# Reviewing a nanobody interface with protein HRI1

This site on protein HRI1, from Sordariomycetes, mixes aromatic and aliphatic side chains with charged ones across a set of strands and loops. A binder, here a 125-residue nanobody, has to cover the nonpolar surface without stranding polar groups away from water.

Target sequence: MGSISIRRYIRWPPGPPQEPTSTIVLTSPARRFVDLRILDPTPAEAAAATVLLPTTRLDWAIAGTSESWTRTTEAGDNSDMFPQPGGTETLEKGRMVNPATGREADYEELWADEEPTAIPLLPGGGNGGGTGGSRCVVLRLDDPGRGARGLVVLLGRYCQGLIRVGEGLGVERWQWREEEGWGAAARIGTVPVPCEQIIGRLSELLEVGKELREGVNVWEVVEHA

Starting nanobody: EVQLVESGGRLVRTGGSLRLSCAASGYTFSNALVGWFRQAPGKEREVVAAILPGGRYTWYADSVKGRFTISRDNAKNTVYLQMNSLKPEDTAVYYCARTKFIAFLGVGEDDYDYWGQGTQVTVSS

The predicted pose of the binder on its target:
């Protein structure tokens, strides 16, 4: 079915919940994913009212590019995910480096689990934007001769992408908003991610094997649902 | 400084089972992907399995899917590789590694920045 996971907070016990990032994980039905964790803009960046952010705002960007990925929410040796009452949230527990202290500590993360809708196509029209059924499109770039790799997941009302070409990097997040339609929420790095082109040409991309050309990069649809 | 220490490699018979451990030490760090790699004699090092921080997602190479299970123990800051139904082709030095903060899972070792010294697994006929 695919999933949209949005972090509500991180807590470093015994401290209080906090959320210094905008963290969204998009997971396709075939388990391809883009996990983007973007630090809140500085006051100056927020005042500039721009979606372009410096690379210092990128806390984390990971993509899983194949069907081989398995979500590990099941019980067993790695059962650190705890579904919450009400069925729309999941509590994650673990250990990692606390960036405020530089030391490893226990943490808790609360995730909101959003059900993917059909991909909306009609910005600002007021109809809520159903597409007639398509829910997910995933495009992959795989050009090892140039050291280029990338993944874009379009799922429901979100689109997130990650690209690397040699040492070059690009990250984008796009969101649907009812009154405005699709808009960029964040852009980091200098290498183009084709989220806007994918959204704008979605009707041409609803079949595995379709291609989208962005400059010298050829992105292939690897999943449609 | 980050140190990763693998343990548990030994000689086992075909069809046997073995669990490898990767323990992190120092002022580390579990906010990155941890992967297991292996290198057979005369071959390139290849990724075998990977697990995200907190255990949310796992990945397995096709050659080990269904036989190997990666897991982590948060209390011990340790990642495990449970290897079942072992074959002579699984003979290799096994390494654990962790990623930089930006990674594409399932790709080769270029995205990993800290490595253990390796542990030998030998599967006899």

All structures and binding outcomes here are computational estimates, and none has been measured. Residues are numbered sequentially along each chain, not by an antibody scheme. Every replacement is in the nanobody, and each candidate is compared with the working design, the best one up to that point.

## 1. Isoleucine in place of Tyr57

Tyr57, in CDR2, rests against the target's Arg71. With isoleucine there, the candidate ranks about the same, and tyrosine stays. Isoleucine also meets Arg71, which suggests that this contact does not need a ring in the current pose.

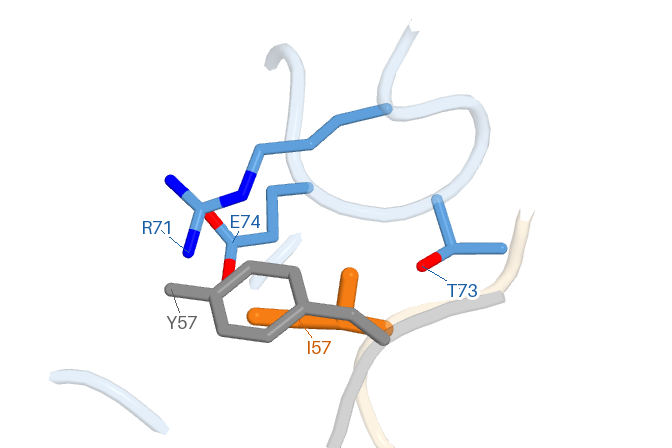
Isoleucine (orange) in place of Tyr57 (gray), with target Arg71, Thr73 and Glu74 in blue and the old binder overlaid on the new pose. Only one of the repeated predictions is pictured each time, with dashes for its possible hydrogen bonds; some don't hold up in repeat predictions, and the text doesn't count them.

## 2. Valine in place of Leu52

Leu52, also in CDR2, lies against the target's Phe33 and Ile62. The calculation favors valine, and this candidate becomes the working design.

Valine keeps only the Ile62 contact, and the nanobody's Ala50 parts from target Trp69. Lost contacts do not explain an improvement, but a shorter side chain may fit this space with less strain.

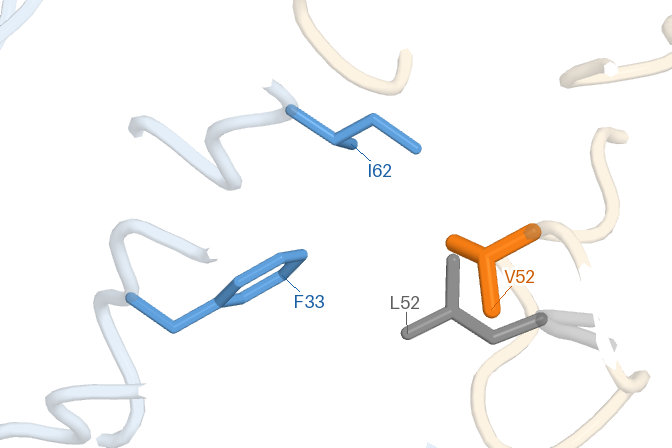
Valine in place of Leu52, beside target Phe33 and Ile62.

## 3. Tyrosine in place of Asn31

Asn31, in CDR1, only grazes the target's Trp60. Tyrosine here is predicted to bind more weakly and is not kept.

The ring lies against target Asp59 and Trp60, while nanobody Ala50 and Leu105 gain contact with target Trp69 and Ile62, respectively. The added packing leaves the result unexplained. One possibility is that the ring screens Asp59 from water without supplying a hydrogen bond.

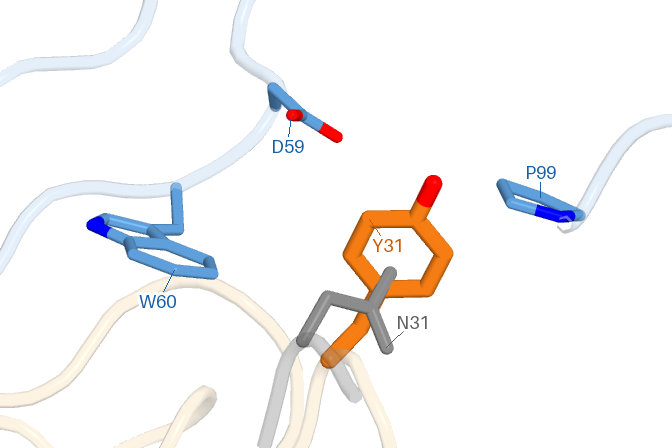
Tyrosine in place of Asn31, with target Asp59, Trp60 and Pro99.

## 4. Serine in place of Phe29, methionine in place of Arg56, glutamate in place of Asp111

Phe29, in CDR1, has no lasting contact with the target. Arg56, in CDR2, forms a salt bridge to target Glu92 and a backbone hydrogen bond to Thr72, but presses against the like charge of Arg71. Asp111, in CDR3, pairs with target Arg149 and Arg164. The combined candidate ranks better, and all three replacements carry forward.

The pose shifts. Met56 keeps the backbone bond and settles against target Trp60 and Met96, Glu111 pairs with target Arg149, and Ser29 stays out of contact. Nanobody Asn31 gains a hydrogen bond to the backbone of target Asp59, and nanobody Leu33 and Ala50 meet target Trp69. Trading charge repulsion for nonpolar packing is a plausible benefit, though no single replacement can take the credit.

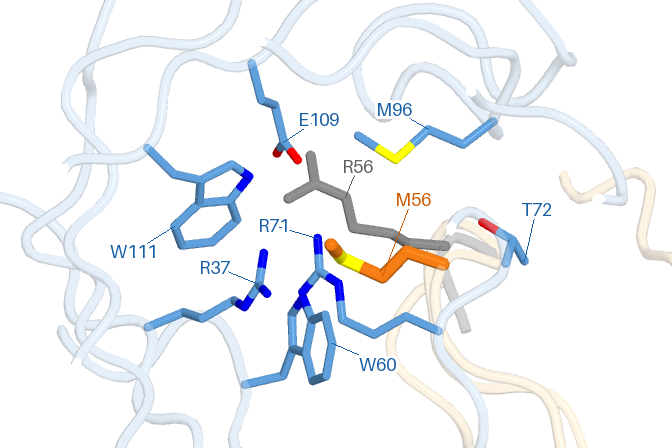
Methionine in place of Arg56, among target residues including Trp60, Arg71, Thr72 and Met96, with the old binder overlaid on the new pose.

## 5. Serine in place of Phe101

Phe101, in CDR3, leans on the target's Arg164 and Glu167. Serine is expected to enhance affinity greatly, and it joins the working design.

Ser101 still touches Arg164. Nearby, nanobody Ala103 gives up a backbone hydrogen bond to target Arg164 and instead nestles against that residue and Leu169. A large nonpolar ring probably suits these charged neighbors poorly, whereas a small polar group may leave them better hydrated and let the loop settle.

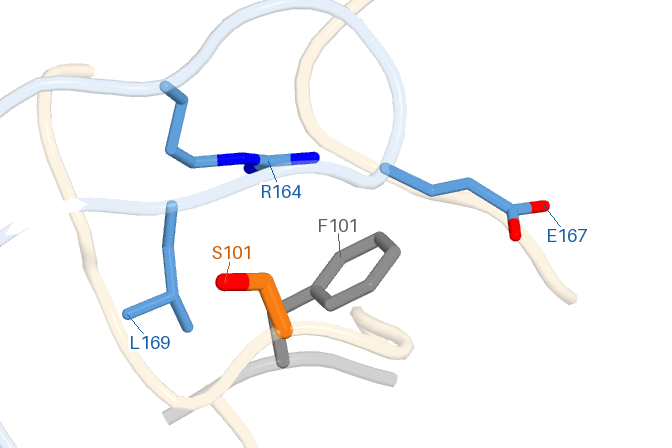
Serine in place of Phe101, near target Arg164, Glu167 and Leu169.

## 6. Histidine in place of Asn31, valine in place of Met56, leucine in place of Phe104

Asn31 hydrogen-bonds to the side chain and backbone of target Asp59. Met56 contacts target Trp60 and Met96, and Phe104, in CDR3, covers target Trp60 and Ile62. The calculation strongly disfavors this combination, so none of it is adopted.

His31 keeps only the side-chain bond. Val56 touches target Trp60 and Arg71 but loses Met96, and Leu104 retains Ile62 but loses Trp60. Both positions preserve their backbone pairing with the target. Nanobody Ser101 and Ala103 stop packing against target Arg164, although Ala103 regains its bond to it, and nanobody Val52 leaves Trp60. Thinner coverage around Trp60 may contribute, but the three effects cannot be separated.

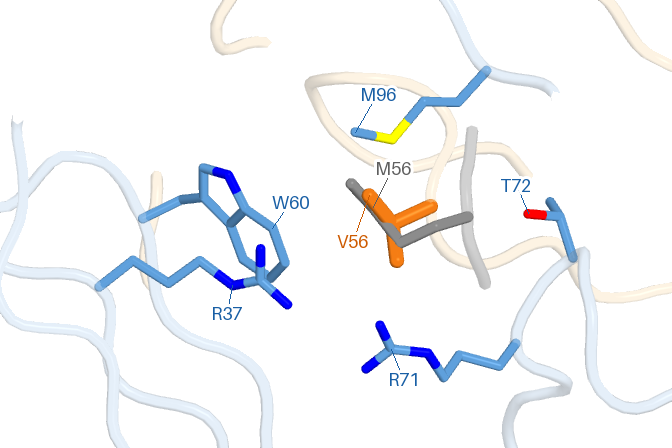
Valine in place of Met56, with target Arg37, Trp60, Arg71, Thr72 and Met96.

## 7. Lysine in place of Asn31

Asn31, hydrogen-bonded to target Asp59, is now replaced alone. Predicted binding is essentially unchanged with lysine, and asparagine remains. Lysine lies along Asp59 and forms a salt bridge with it, which apparently just compensates for the lost hydrogen bonds.

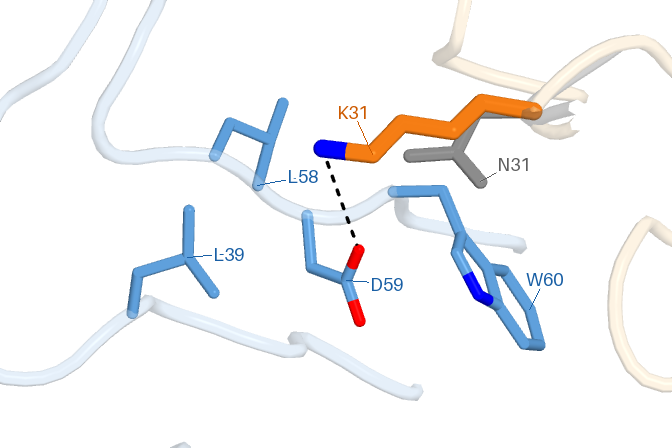
Lysine in place of Asn31, near target Leu39, Leu58, Asp59 and Trp60.

## 8. Lysine in place of Tyr57

In the present pose, Tyr57 sits among the target's Phe33, Trp60, Ile62, Trp69 and Arg71 and hydrogen-bonds to Asp35. By the model, the lysine candidate is less likely to bind, and it is set aside.

Lysine makes a salt bridge to Asp35 but none of the ring's packing. Nanobody Gly55 gains a bond to target Thr72, while framework residues Asn74 and Ala75 lose hold of target Gly102. A charge pair seems a poor substitute for filling this aromatic cluster. Isoleucine was tolerated here in the earlier pose, when the position touched only Arg71.

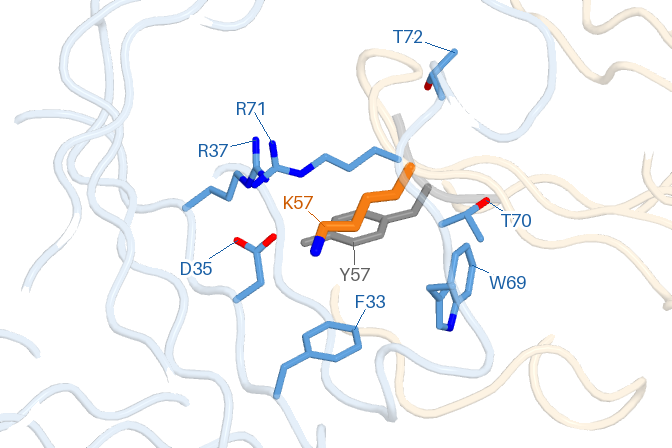
Lysine in place of Tyr57, among target residues including Phe33, Asp35, Trp69 and Arg71.

## 9. Glycine in place of Ile102

Ile102, in CDR3, touches target Leu58 and Trp60 and pairs its backbone with that of Ala61. Glycine leaves the ranking about level, so isoleucine is retained.

The backbone bond survives without the side-chain packing. Nanobody Asn31 also loses its bond to the side chain of target Asp59, and nanobody Ala103 leaves target Arg164. The main chain appears to make this position's important contribution.

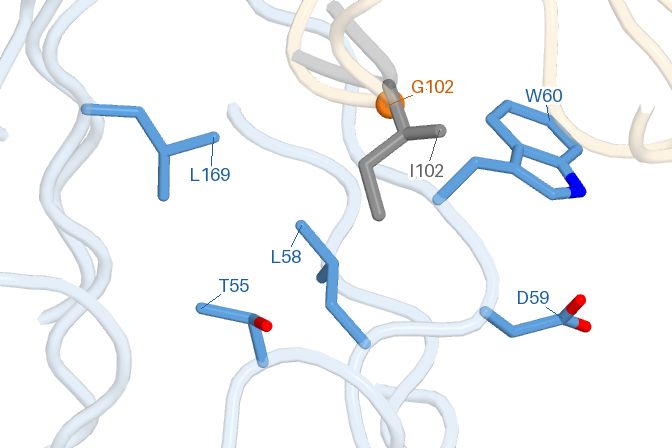
Glycine in place of Ile102, with target Thr55, Leu58, Asp59, Trp60 and Leu169.

## 10. Tryptophan in place of Leu105

Leu105, in CDR3, occupies a patch formed by the target's Arg149, Gly150, Leu162, Ile163 and Arg164. With tryptophan, the nanobody is predicted to bind far more weakly, and leucine stays.

Tryptophan reaches the same residues, adds target Ala63 and makes a backbone hydrogen bond with Trp69. However, nanobody Ala103 loses target Arg164 and Leu169, and nanobody Lys76 approaches the like charge of target Arg103. The indole is probably too large to fit without displacing its neighbors.

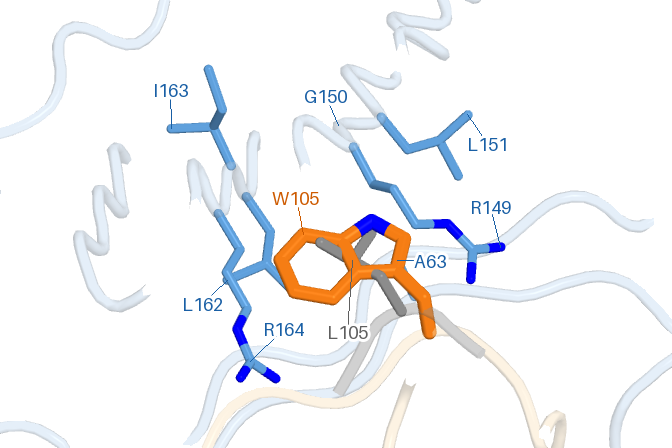
Tryptophan in place of Leu105, among target residues including Ala63, Arg149, Leu162 and Arg164.

## 11. Isoleucine in place of Val52

Val52 now contacts the target's Trp60 and Trp69. Isoleucine ranks worse and is dropped.

It touches both tryptophans, but nanobody Met56 and Phe104 lose Trp60, and nanobody Ala103 loses target Leu169. Leucine and isoleucine have each ranked below valine, suggesting that even one extra carbon crowds this position.

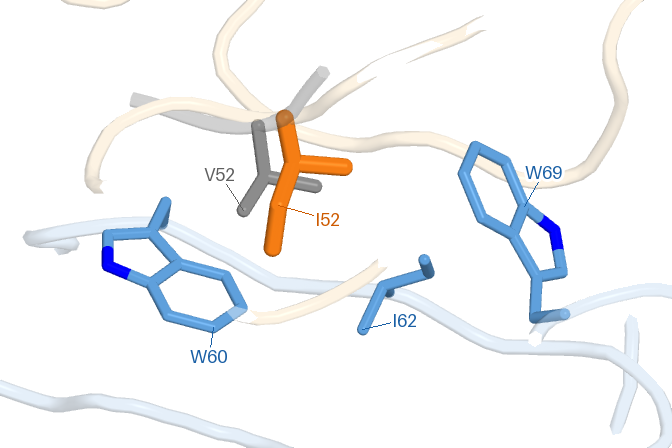
Isoleucine in place of Val52, beside target Trp60, Ile62 and Trp69.

## 12. Isoleucine in place of Pro53

Pro53, in CDR2, rests on target Trp60. This replacement is expected to reduce affinity, so proline is kept.

Isoleucine finds no stable partner. Nanobody Gly54 loses its backbone bond to target Val97, and nanobody Ala50 and Met56 leave target Trp69 and Trp60, respectively. New contacts, from nanobody Asn31 to Trp60 and from Met56 to target Thr72, apparently do not compensate. Proline's constrained backbone may hold the loop in shape.

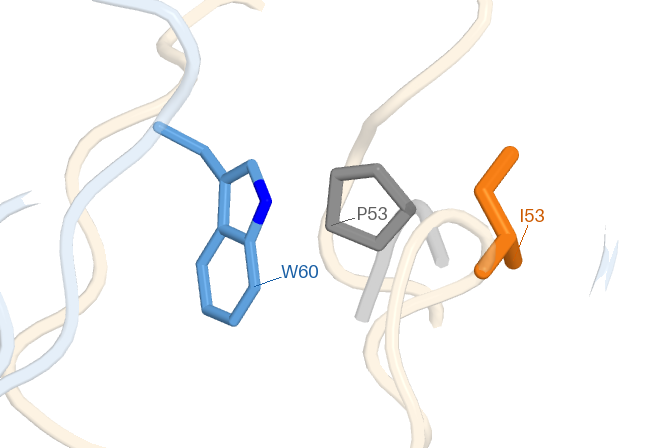
Isoleucine in place of Pro53, with target Trp60.

## 13. Valine in place of Pro53

A smaller branched residue now replaces the proline that sits on target Trp60. Valine is disfavored by the calculation too, and the working design stands.

It makes no persistent contact, the bond from nanobody Gly54 to target Val97 again disappears, and nanobody Ala50 and Val52 leave target Trp69. Nanobody Asn31 and Thr58 gain contacts with target Trp60 and Thr70, respectively. Similar losses with two side-chain sizes point toward loop geometry as the cause.

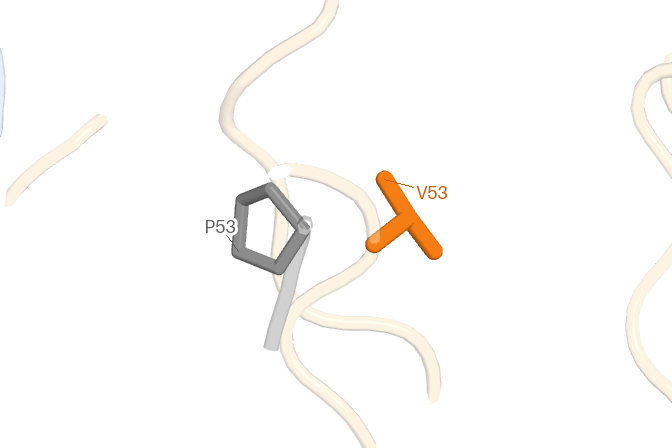
Valine in place of Pro53, with the old binder overlaid on the new pose and no target residue near enough to draw.

## 14. Leucine in place of Thr58

Thr58, in CDR2, pairs backbone to backbone with target Thr70. The calculation shows no real preference for leucine, and threonine remains. Leucine preserves the bond and adds contact with target Thr72, so the backbone pairing seems to matter more than the side chain.

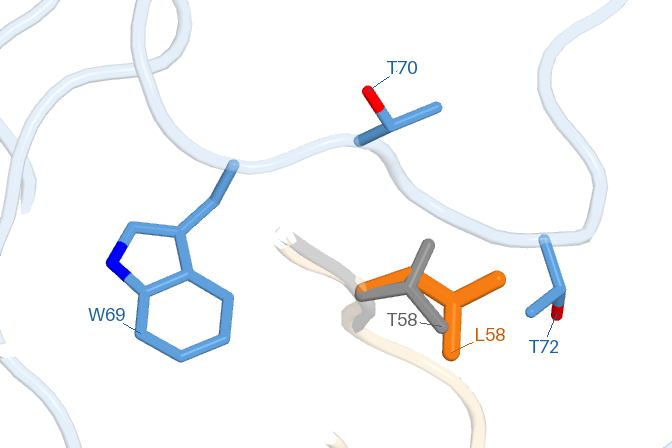
Leucine in place of Thr58, near target Trp69, Thr70 and Thr72.

## 15. Arginine in place of Asn31

Asn31 engages both the side chain and backbone of target Asp59. Arginine ranks about equally and is not carried forward.

It lies against Asp59 and hydrogen-bonds to the backbones of target Leu58 and Asp59. As with lysine, one polar arrangement appears to substitute for another.

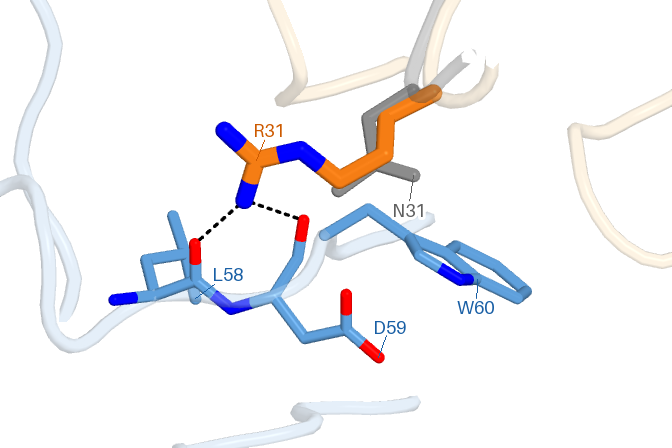
Arginine in place of Asn31, with target Leu58, Asp59 and Trp60.

## The resulting design and what the target wants

Candidate 5 is the best overall. It carries Ser29, Val52, Met56, Ser101 and Glu111, ranks far better than the starting nanobody, and has a confidently predicted interface.

Final sequence: EVQLVESGGRLVRTGGSLRLSCAASGYTSSNALVGWFRQAPGKEREVVAAIVPGGMYTWYADSVKGRFTISRDNAKNTVYLQMNSLKPEDTAVYYCARTKSIAFLGVGEDEYDYWGQGTQVTVSS

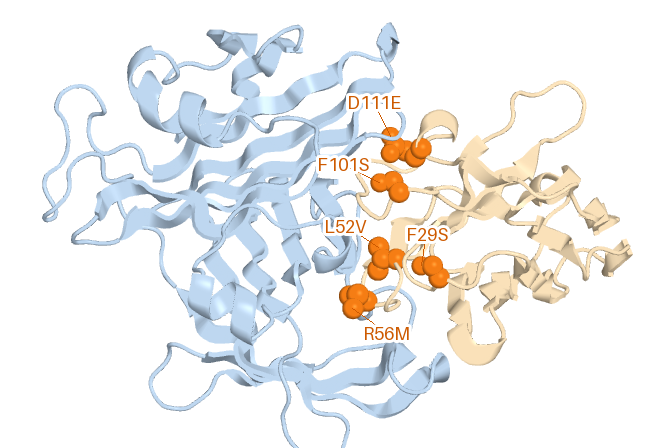
The final complex, with the target pale blue, the nanobody pale orange and the side chains that differ from the start as orange spheres.

The predictions favor closely fitted nonpolar coverage of the target's Trp60, Ile62 and Trp69. In the nanobody's CDR2, that means compact valine at 52, proline at 53 and tyrosine at 57, which also bonds to target Asp35. Nanobody Met56 and Phe104 add to this coverage, although neither position was varied alone.

In CDR3, they favor a small polar residue at 101 and leucine over tryptophan at 105. The loop's charges complement the target, with Lys100 meeting target Glu167 and Glu111 meeting target Arg149 and Arg164. Backbone hydrogen bonds from nanobody positions 54, 56, 58, 102 and 104, and from framework positions 74 and 75, tie the modelled interface together.

Nanobody positions 58 and 102 tolerate the side-chain changes tried, and position 31 accepts asparagine, lysine or arginine, each bonding to target Asp59. The predictions argue against large rings at 31, 101 and 105, extra bulk at 52, branched replacements for Pro53 and lysine at 57. Added contact at one position should be weighed against what its neighbors lose.